# Reading a minibinder's interface with an anti-sigma factor antagonist

The target is an anti-sigma factor antagonist from Cyanophyceae.

Target sequence: MANTVEVIKLSGVFGGPQAQEFRQTISELVQGGTKALLLDCGNVTFIDSSGLGALVVALKTVRAGGGQLYLCNIPKQMMMLFELTSMDKVFQILKDAEEFFSLKLPPQQTSN

Starting minibinder sequence: SYEEALQRIKRILIRLGEDVINQFYKAFDNGDMDEVIRLAKKVVREEGLDPKLLKTVIWAAFEMWLDLD

Predicted complex (target, then binder):
């Protein structure tokens, strides 16, 4: 069981094995009921095309589950990769986690 | 306009057929952005499109993929 609102902090080199593990984590969170997911990218030091692909797949997975995906604290190298592929237009990019929690996030469902 | 260019490119992708569209879908499903770019470059070259439209081809294919049920 996952929370309706989740934050994942990405770090280090994001590609290859990290990208595969990330896709599994996203799938589990969505299946567990997550509806608003923030990726805090502030500690990412490098991303490659496989990392970008995993983020794109994660977007579809989250939306297919009825949720919304947000990113924040995107490093310059990561933003450059986004811009080369038009993916900067794809993601909902926030300044930081404070902005994310200031949004009207999905309410907790109650059994009633 | 940009929206008109986008819709025109979507029509081109549809005209090129399911084989081309499904190659984009497979690449997106696998998270293979290198392959997405390769496919988009092929469309730009073979359809005689302005090279500046490469990003628009990628975006059009992405929107079609994202909208799948």

Every structure and outcome here reflects a computational prediction of the interface, not a laboratory measurement.

## Polar contacts on helices 2 and 3

Trial 1 makes the edit Asn30→Trp in helix 2 of the binder. Introducing it is predicted to decrease affinity for the target relative to the reference, meaning the best design so far, which for now is the starting sequence. Asn30 makes a backbone hydrogen bond to the target's Arg23, and Trp30 keeps it. A bond made through the backbone can survive a change of side chain, so the contacts do not explain the loss. The large ring finds no new partner and may simply be left exposed. Asn30 stays.

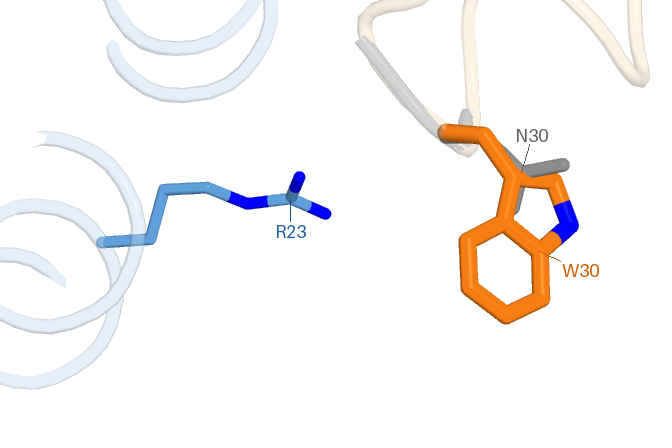
Asn30→Trp beside the target's Arg23, with the old side chain in gray, the new one in orange and the target in blue. These views use one predicted model apiece and draw its polar contacts as dashes; a bond that most other predictions lack is treated as absent in the text.

Trial 2 tests Asp34→Glu in helix 3. This mutant is expected to bind the target less avidly than the reference. Asp34 forms a hydrogen bond with the target's Ser49, whereas Glu34 only grazes it. Elsewhere, the binder's Met33 gains contact with the target's Met87, while the binder's Lys55 leaves the target's Leu84 and trades its backbone hydrogen bond to Ser86 for simple packing. Both acids carry the same charge, so the likely problem is reach: an extra methylene can push the carboxylate out of position. Asp34 is retained.

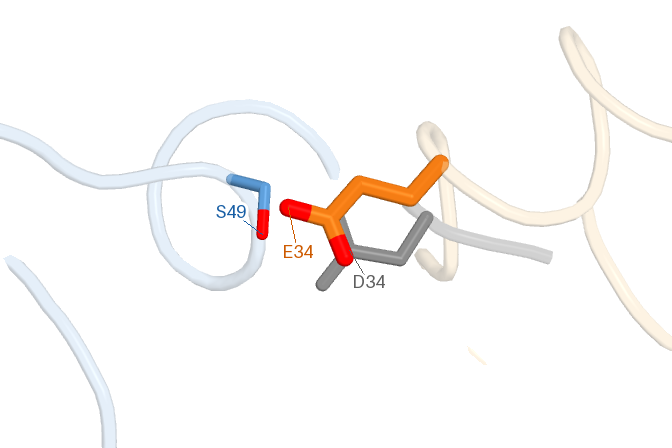
Asp34→Glu next to the target's Ser49.

## Nonpolar contacts on helices 3 and 4

Trial 3 makes the edit Trp65→Phe in helix 4. When it is introduced into the reference, predicted binding is greatly weakened. Trp65 lies against the target's Val56 and Lys60 and makes a backbone hydrogen bond to Lys60. Phe65 preserves the Lys60 contacts but no longer rests on Val56. The binder's Leu66 picks up the target's Leu59, and the binder's Lys55 loses the target's Leu84. The broader indole probably covers both the valine and the lysine's hydrocarbon stem in a way that a single ring cannot. The edit is dropped.

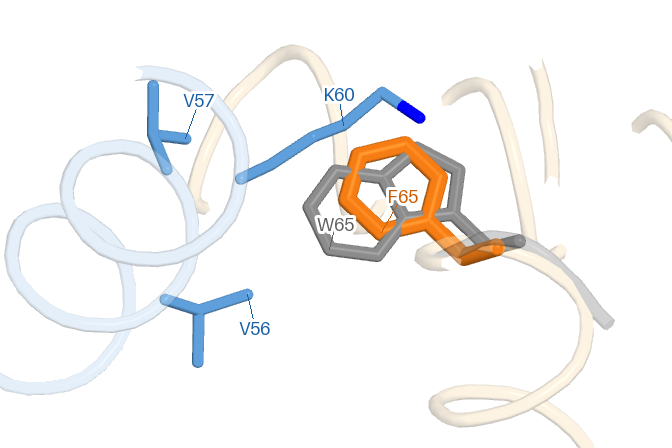
Trp65→Phe with the target's Val56, Val57 and Lys60.

Trial 4 returns to helix 3 with Met33→Arg. Introducing this edit sharply decreases the binder's computed affinity. Methionine, flexible and nonpolar, rests against the target's Leu52. With arginine there, the binder can no longer be placed on the target with confidence, so no new contacts can be read. A plausible cause is that the charged group would have to shed its water to sit against a hydrophobic surface. Met33 stays.

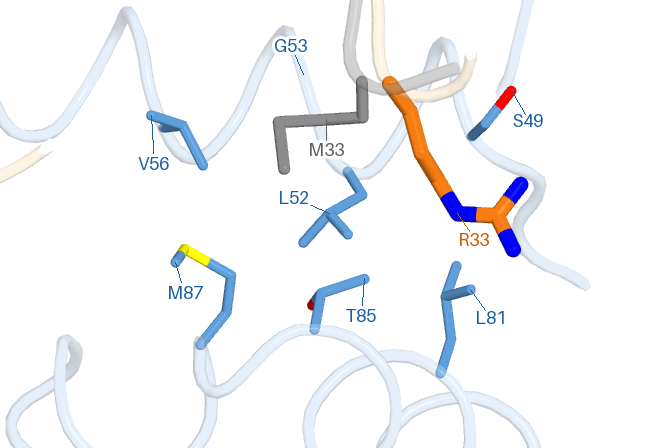
Met33→Arg laid onto the reference's pose, among target residues including Ser49, Leu52, Gly53 and Met87.

Trial 5 tests Phe62→Pro in helix 4. The mutant is predicted to bind far less avidly than the reference. Phe62 sits against a hydrophobic patch formed by the target's Val56, Leu59, Met87 and Val90, but the proline variant yields no reliable complex. Proline lacks the amide hydrogen that a helix uses for its internal bonds, so it may distort helix 4. The edit also removes the aromatic ring, and this trial alone cannot separate the two effects. The reference is unchanged.

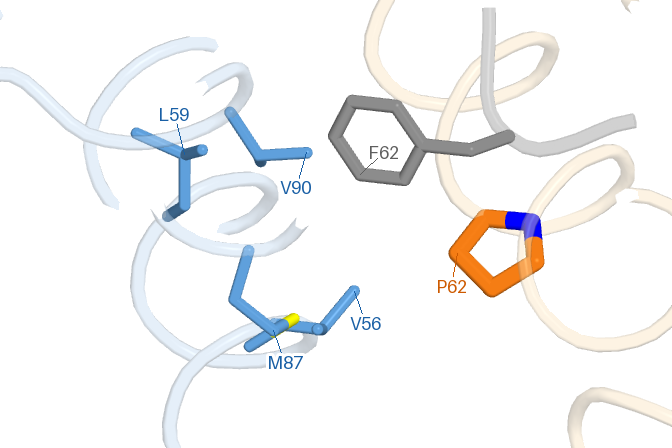
Phe62→Pro facing the target's Val56, Leu59, Met87 and Val90.

## The connecting loop and the tail

Trial 6 makes the edit Gly31→Gln in the loop between helices 2 and 3. With it in place, modelled binding is much weaker. Gly31 only brushes the target's Arg23, Ser49, Ser50, Gly53 and Val57, yet the glutamine variant has no dependable placement on the target. Light contact need not mean spare room. Glycine may let the loop approach closely because it has no side chain, or it may allow a turn that other residues find strained. Gly31 is kept.

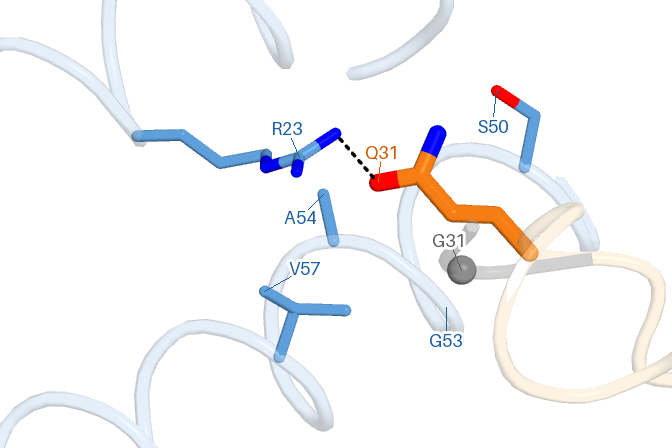
Gly31→Gln with the target's Arg23, Ser50, Gly53, Ala54 and Val57.

Trial 7 moves to the C-terminal tail with Leu68→Ser. Introducing this edit greatly increases predicted affinity. Leu68 makes only glancing contact with the target's Lys60, while Ser68 forms a hydrogen bond to it. The gain comes even though the binder's Lys55 loses its hydrogen bond to the backbone of the target's Glu83 and its packing against Leu84. A polar residue probably suits this spot, near a charged amine, better than a leucine with little to bury itself against. The Ser68 design becomes the reference.

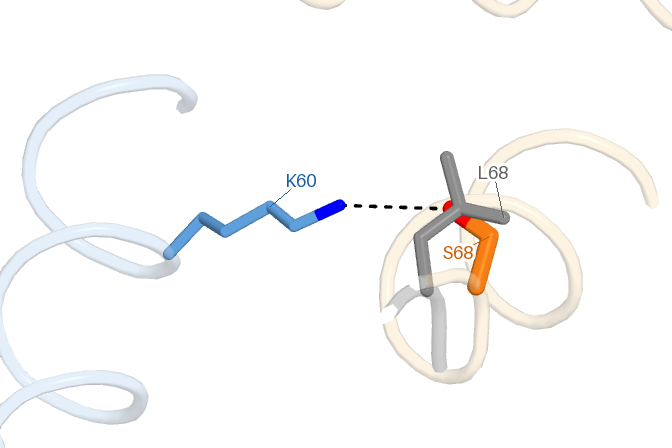
Leu68→Ser beside the target's Lys60.

Trial 8 tests Gly31→Tyr in the connecting loop. This mutant is expected to bind far less avidly than the new reference. Glycine skims the target's Arg23, Ser49, Gly53 and Val57, and with tyrosine the prediction settles on no trustworthy arrangement. A flexible amide and an aromatic ring have now fared alike, which suggests a limit on space or backbone shape more than a dislike of either chemistry. Glycine again stays.

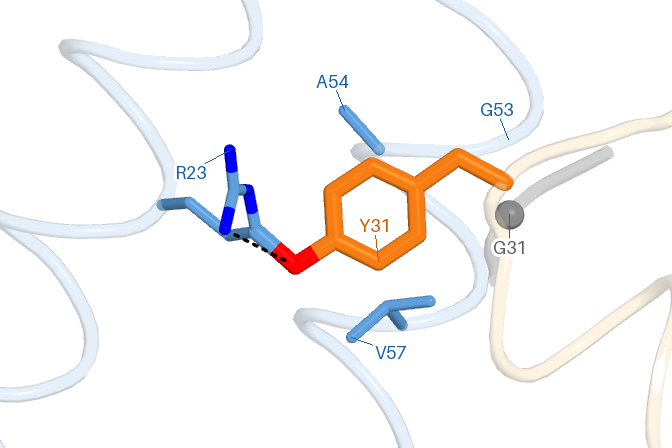
Gly31→Tyr with the target's Arg23, Gly53, Ala54 and Val57.

## Positions near the target's Ser86 and Val57

Trial 9 makes the edit Thr56→Trp in helix 4. When it is introduced into the reference, predicted binding is essentially unchanged. Threonine and tryptophan both merely graze the target's Ser86, so the added bulk appears to find nothing to grip. The backbone hydrogen bond from the binder's Asn30 to the target's Arg23 disappears, at no evident cost. The edit is not carried forward.

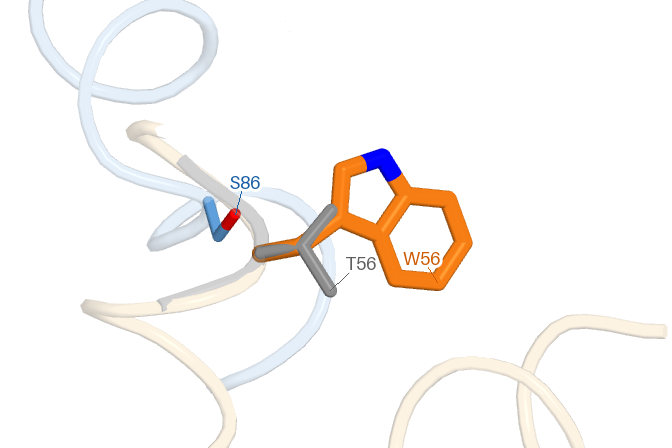
Thr56→Trp near the target's Ser86.

Trial 10 tests Asp29→Ala in helix 2. Introducing it increases the computed affinity. Asp29 lightly touches the target's Val57, and Ala29 lightly touches both Val57 and Arg23. Elsewhere, the binder's Leu66 gains a backbone hydrogen bond to the target's Lys60, while the binder's Asn30 loses its own to Arg23. The local contacts explain little. Alanine favors helices more than aspartate does, and it removes a charge from beside a nonpolar valine, so either effect could contribute. The reference now carries Ala29 and Ser68.

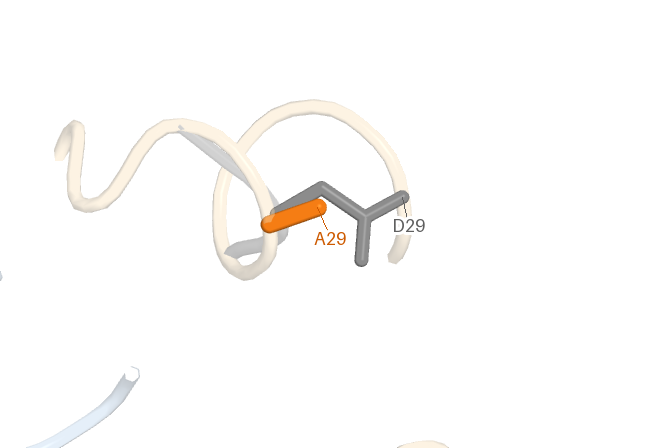
Asp29→Ala, with no target residue close enough to be drawn.

Trial 11 makes the neighboring helix 2 edit Phe28→Lys. The mutant is predicted to bind much less avidly than the reference. Phe28 has only faint contact with the target's Val56 and Val57, and the lysine variant cannot be positioned reliably. Such slight contacts hardly account for so large a loss. The ring may help hold the binder's own helices together, or a charge may be poorly tolerated near those valines. Phe28 is retained.

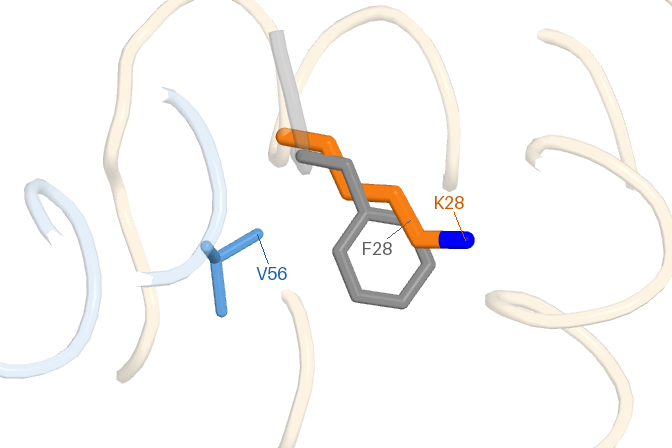
Phe28→Lys laid onto the reference's pose, near the target's Val56.

## Helix 4 and the tail around the target's Leu59 and Lys60

Trial 12 revisits helix 4 with Phe62→Val. When this edit enters the reference, modelled binding improves. Phenylalanine contacts the target's Val56, Leu59, Met87 and Val90, whereas valine keeps only Val90, and the binder's Met33 now also settles against the target's Ser49. Touching more residues is evidently not the same as fitting better. A compact nonpolar side chain may let the surrounding surfaces seat more comfortably. The result also suggests that proline's trouble in trial 5 comes from its backbone, since the ring is dispensable here. Val62 joins Ala29 and Ser68 in the reference.

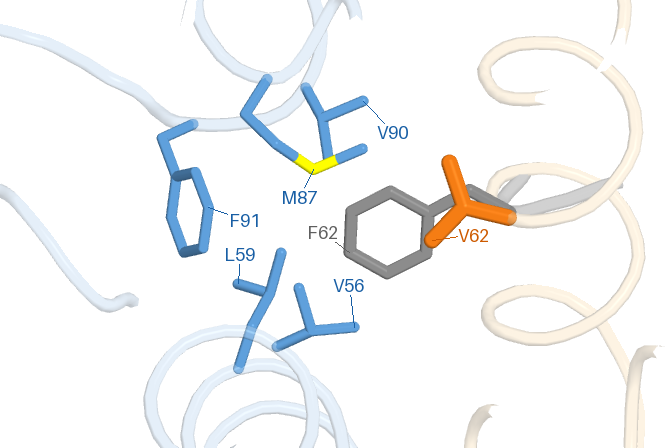
Phe62→Val facing the target's Val56, Leu59, Met87, Val90 and Phe91.

Trial 13 tests Ser68→Glu in the tail. Introducing it leaves predicted affinity about where it is. In the current reference, Ser68 bonds to the target's Lys60 through its backbone, and Glu68 does the same, although the binder's Leu66 loses its backbone bond to that lysine. No salt bridge appears despite the opposite charges. This suggests that the gain in trial 7 owes more to exchanging leucine for a polar residue than to serine's hydroxyl in particular. Ser68 stays.

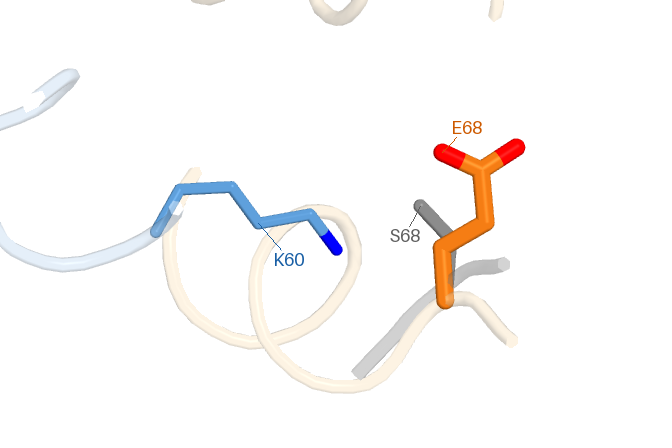
Ser68→Glu beside the target's Lys60.

Trial 14 makes the edit Leu66→Gln in helix 4. This mutant is expected to bind about as well as the reference. Leu66 lies against the target's Leu59 and Lys60 and makes a backbone hydrogen bond to Lys60. Gln66 keeps the packing, and its hydrogen bonds go to the target's backbone at Val56 and Lys60. An amide must give up bonds to water to make such contacts, which may be why the exchange comes out even. Leu66 is kept.

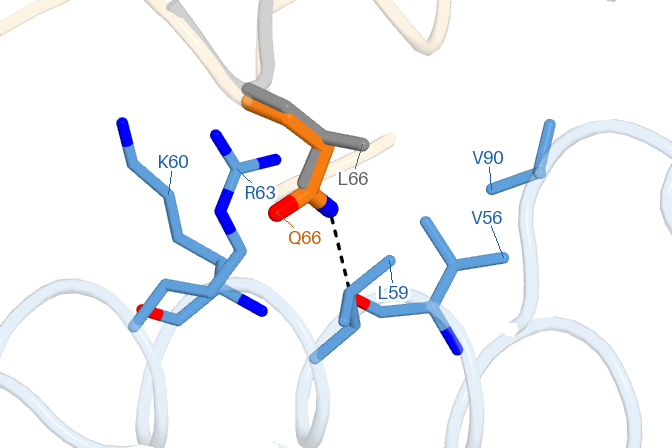
Leu66→Gln with the target's Val56, Leu59, Lys60, Arg63 and Val90.

## Positions facing the target's Thr85 and Ser86

Trial 15 tests Ile37→Leu in helix 3. With this edit in the reference, computed binding is essentially unchanged. Ile37 just reaches the target's Thr85, while Leu37 has no consistent contact with the target, and the binder's Met33 loses its packing against the target's Ser49. The two side chains match in size and nonpolar character, and the lost contacts seem to matter little. The reference keeps Ile37.

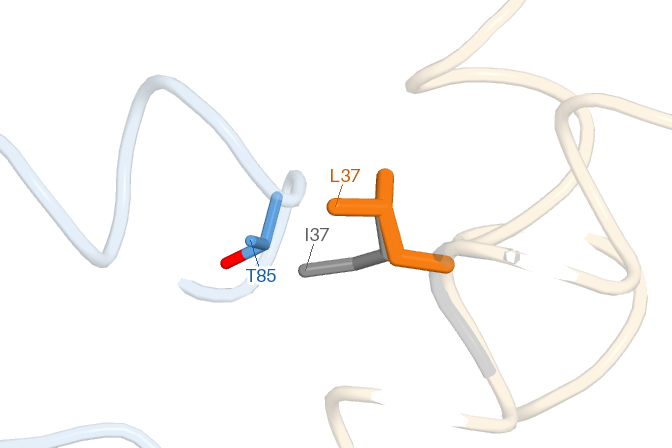
Ile37→Leu near the target's Thr85.

Trial 16 makes the edit Thr56→Ile in helix 4. Introducing it leaves the predicted affinity about the same. Isoleucine keeps threonine's branched shape without the hydroxyl, and either residue only brushes the target's Ser86. Together with the tryptophan in trial 9, this suggests that added hydrophobic surface here has little to meet on the target. Thr56 stays.

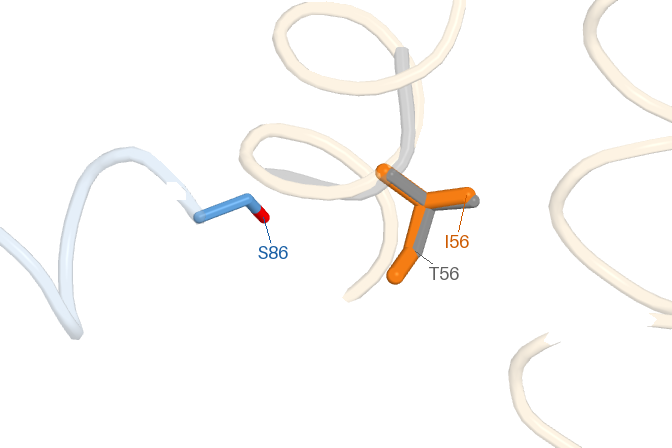
Thr56→Ile near the target's Ser86.

## The interface as a whole

The best design in the series is that of trial 12, which combines Asp29→Ala, Phe62→Val and Leu68→Ser. It is predicted to bind far better than the starting design, and its interface is modelled with confidence.

Final sequence: SYEEALQRIKRILIRLGEDVINQFYKAFANGDMDEVIRLAKKVVREEGLDPKLLKTVIWAAVEMWLDSD

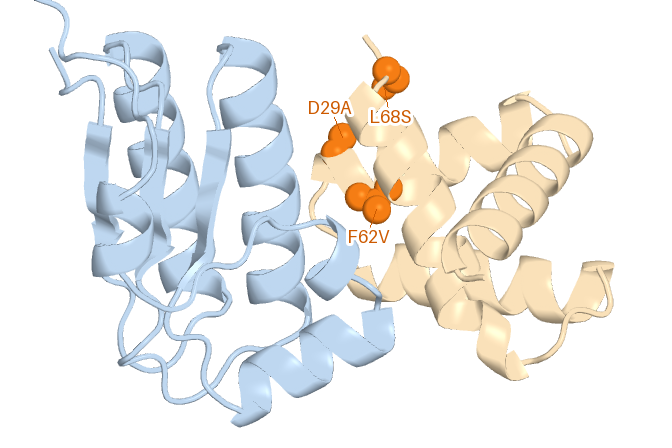
The whole final complex, with the target in pale blue, the binder in pale orange and the side chains that differ from the start as orange spheres.

Helices 3 and 4 carry most of this interface. From helix 3, Met33 lies against the target's Ser49, Leu52 and Gly53, and Asp34 bonds to the target's Ser49. From helix 4, Trp65 covers the target's Val56, Val57 and Lys60, Leu66 meets its Leu59 and Lys60, and Val62 meets its Val90. The backbone at binder positions 65, 66 and 68 also bonds to that lysine. The binder's Tyr2, Lys55, Ile58 and Trp59 together contact the target's Thr85, Ser86 and Lys89, though no trial tests their side chains.

The predictions favor nonpolar side chains sized to each site: methionine at binder position 33, a broad tryptophan at 65 and a compact valine at 62. Around them, they favor the short aspartate at 34, glycine at 31, phenylalanine at 28, alanine over aspartate at 29 and a polar residue at 68. Positions 37, 56 and 66 accept the alternatives tried without clear gain or loss. The predictions argue against positive charge at 28 or 33, bulk at 30 or 31, a longer acid at 34, a smaller ring at 65, leucine at 68 and proline within helix 4 at 62.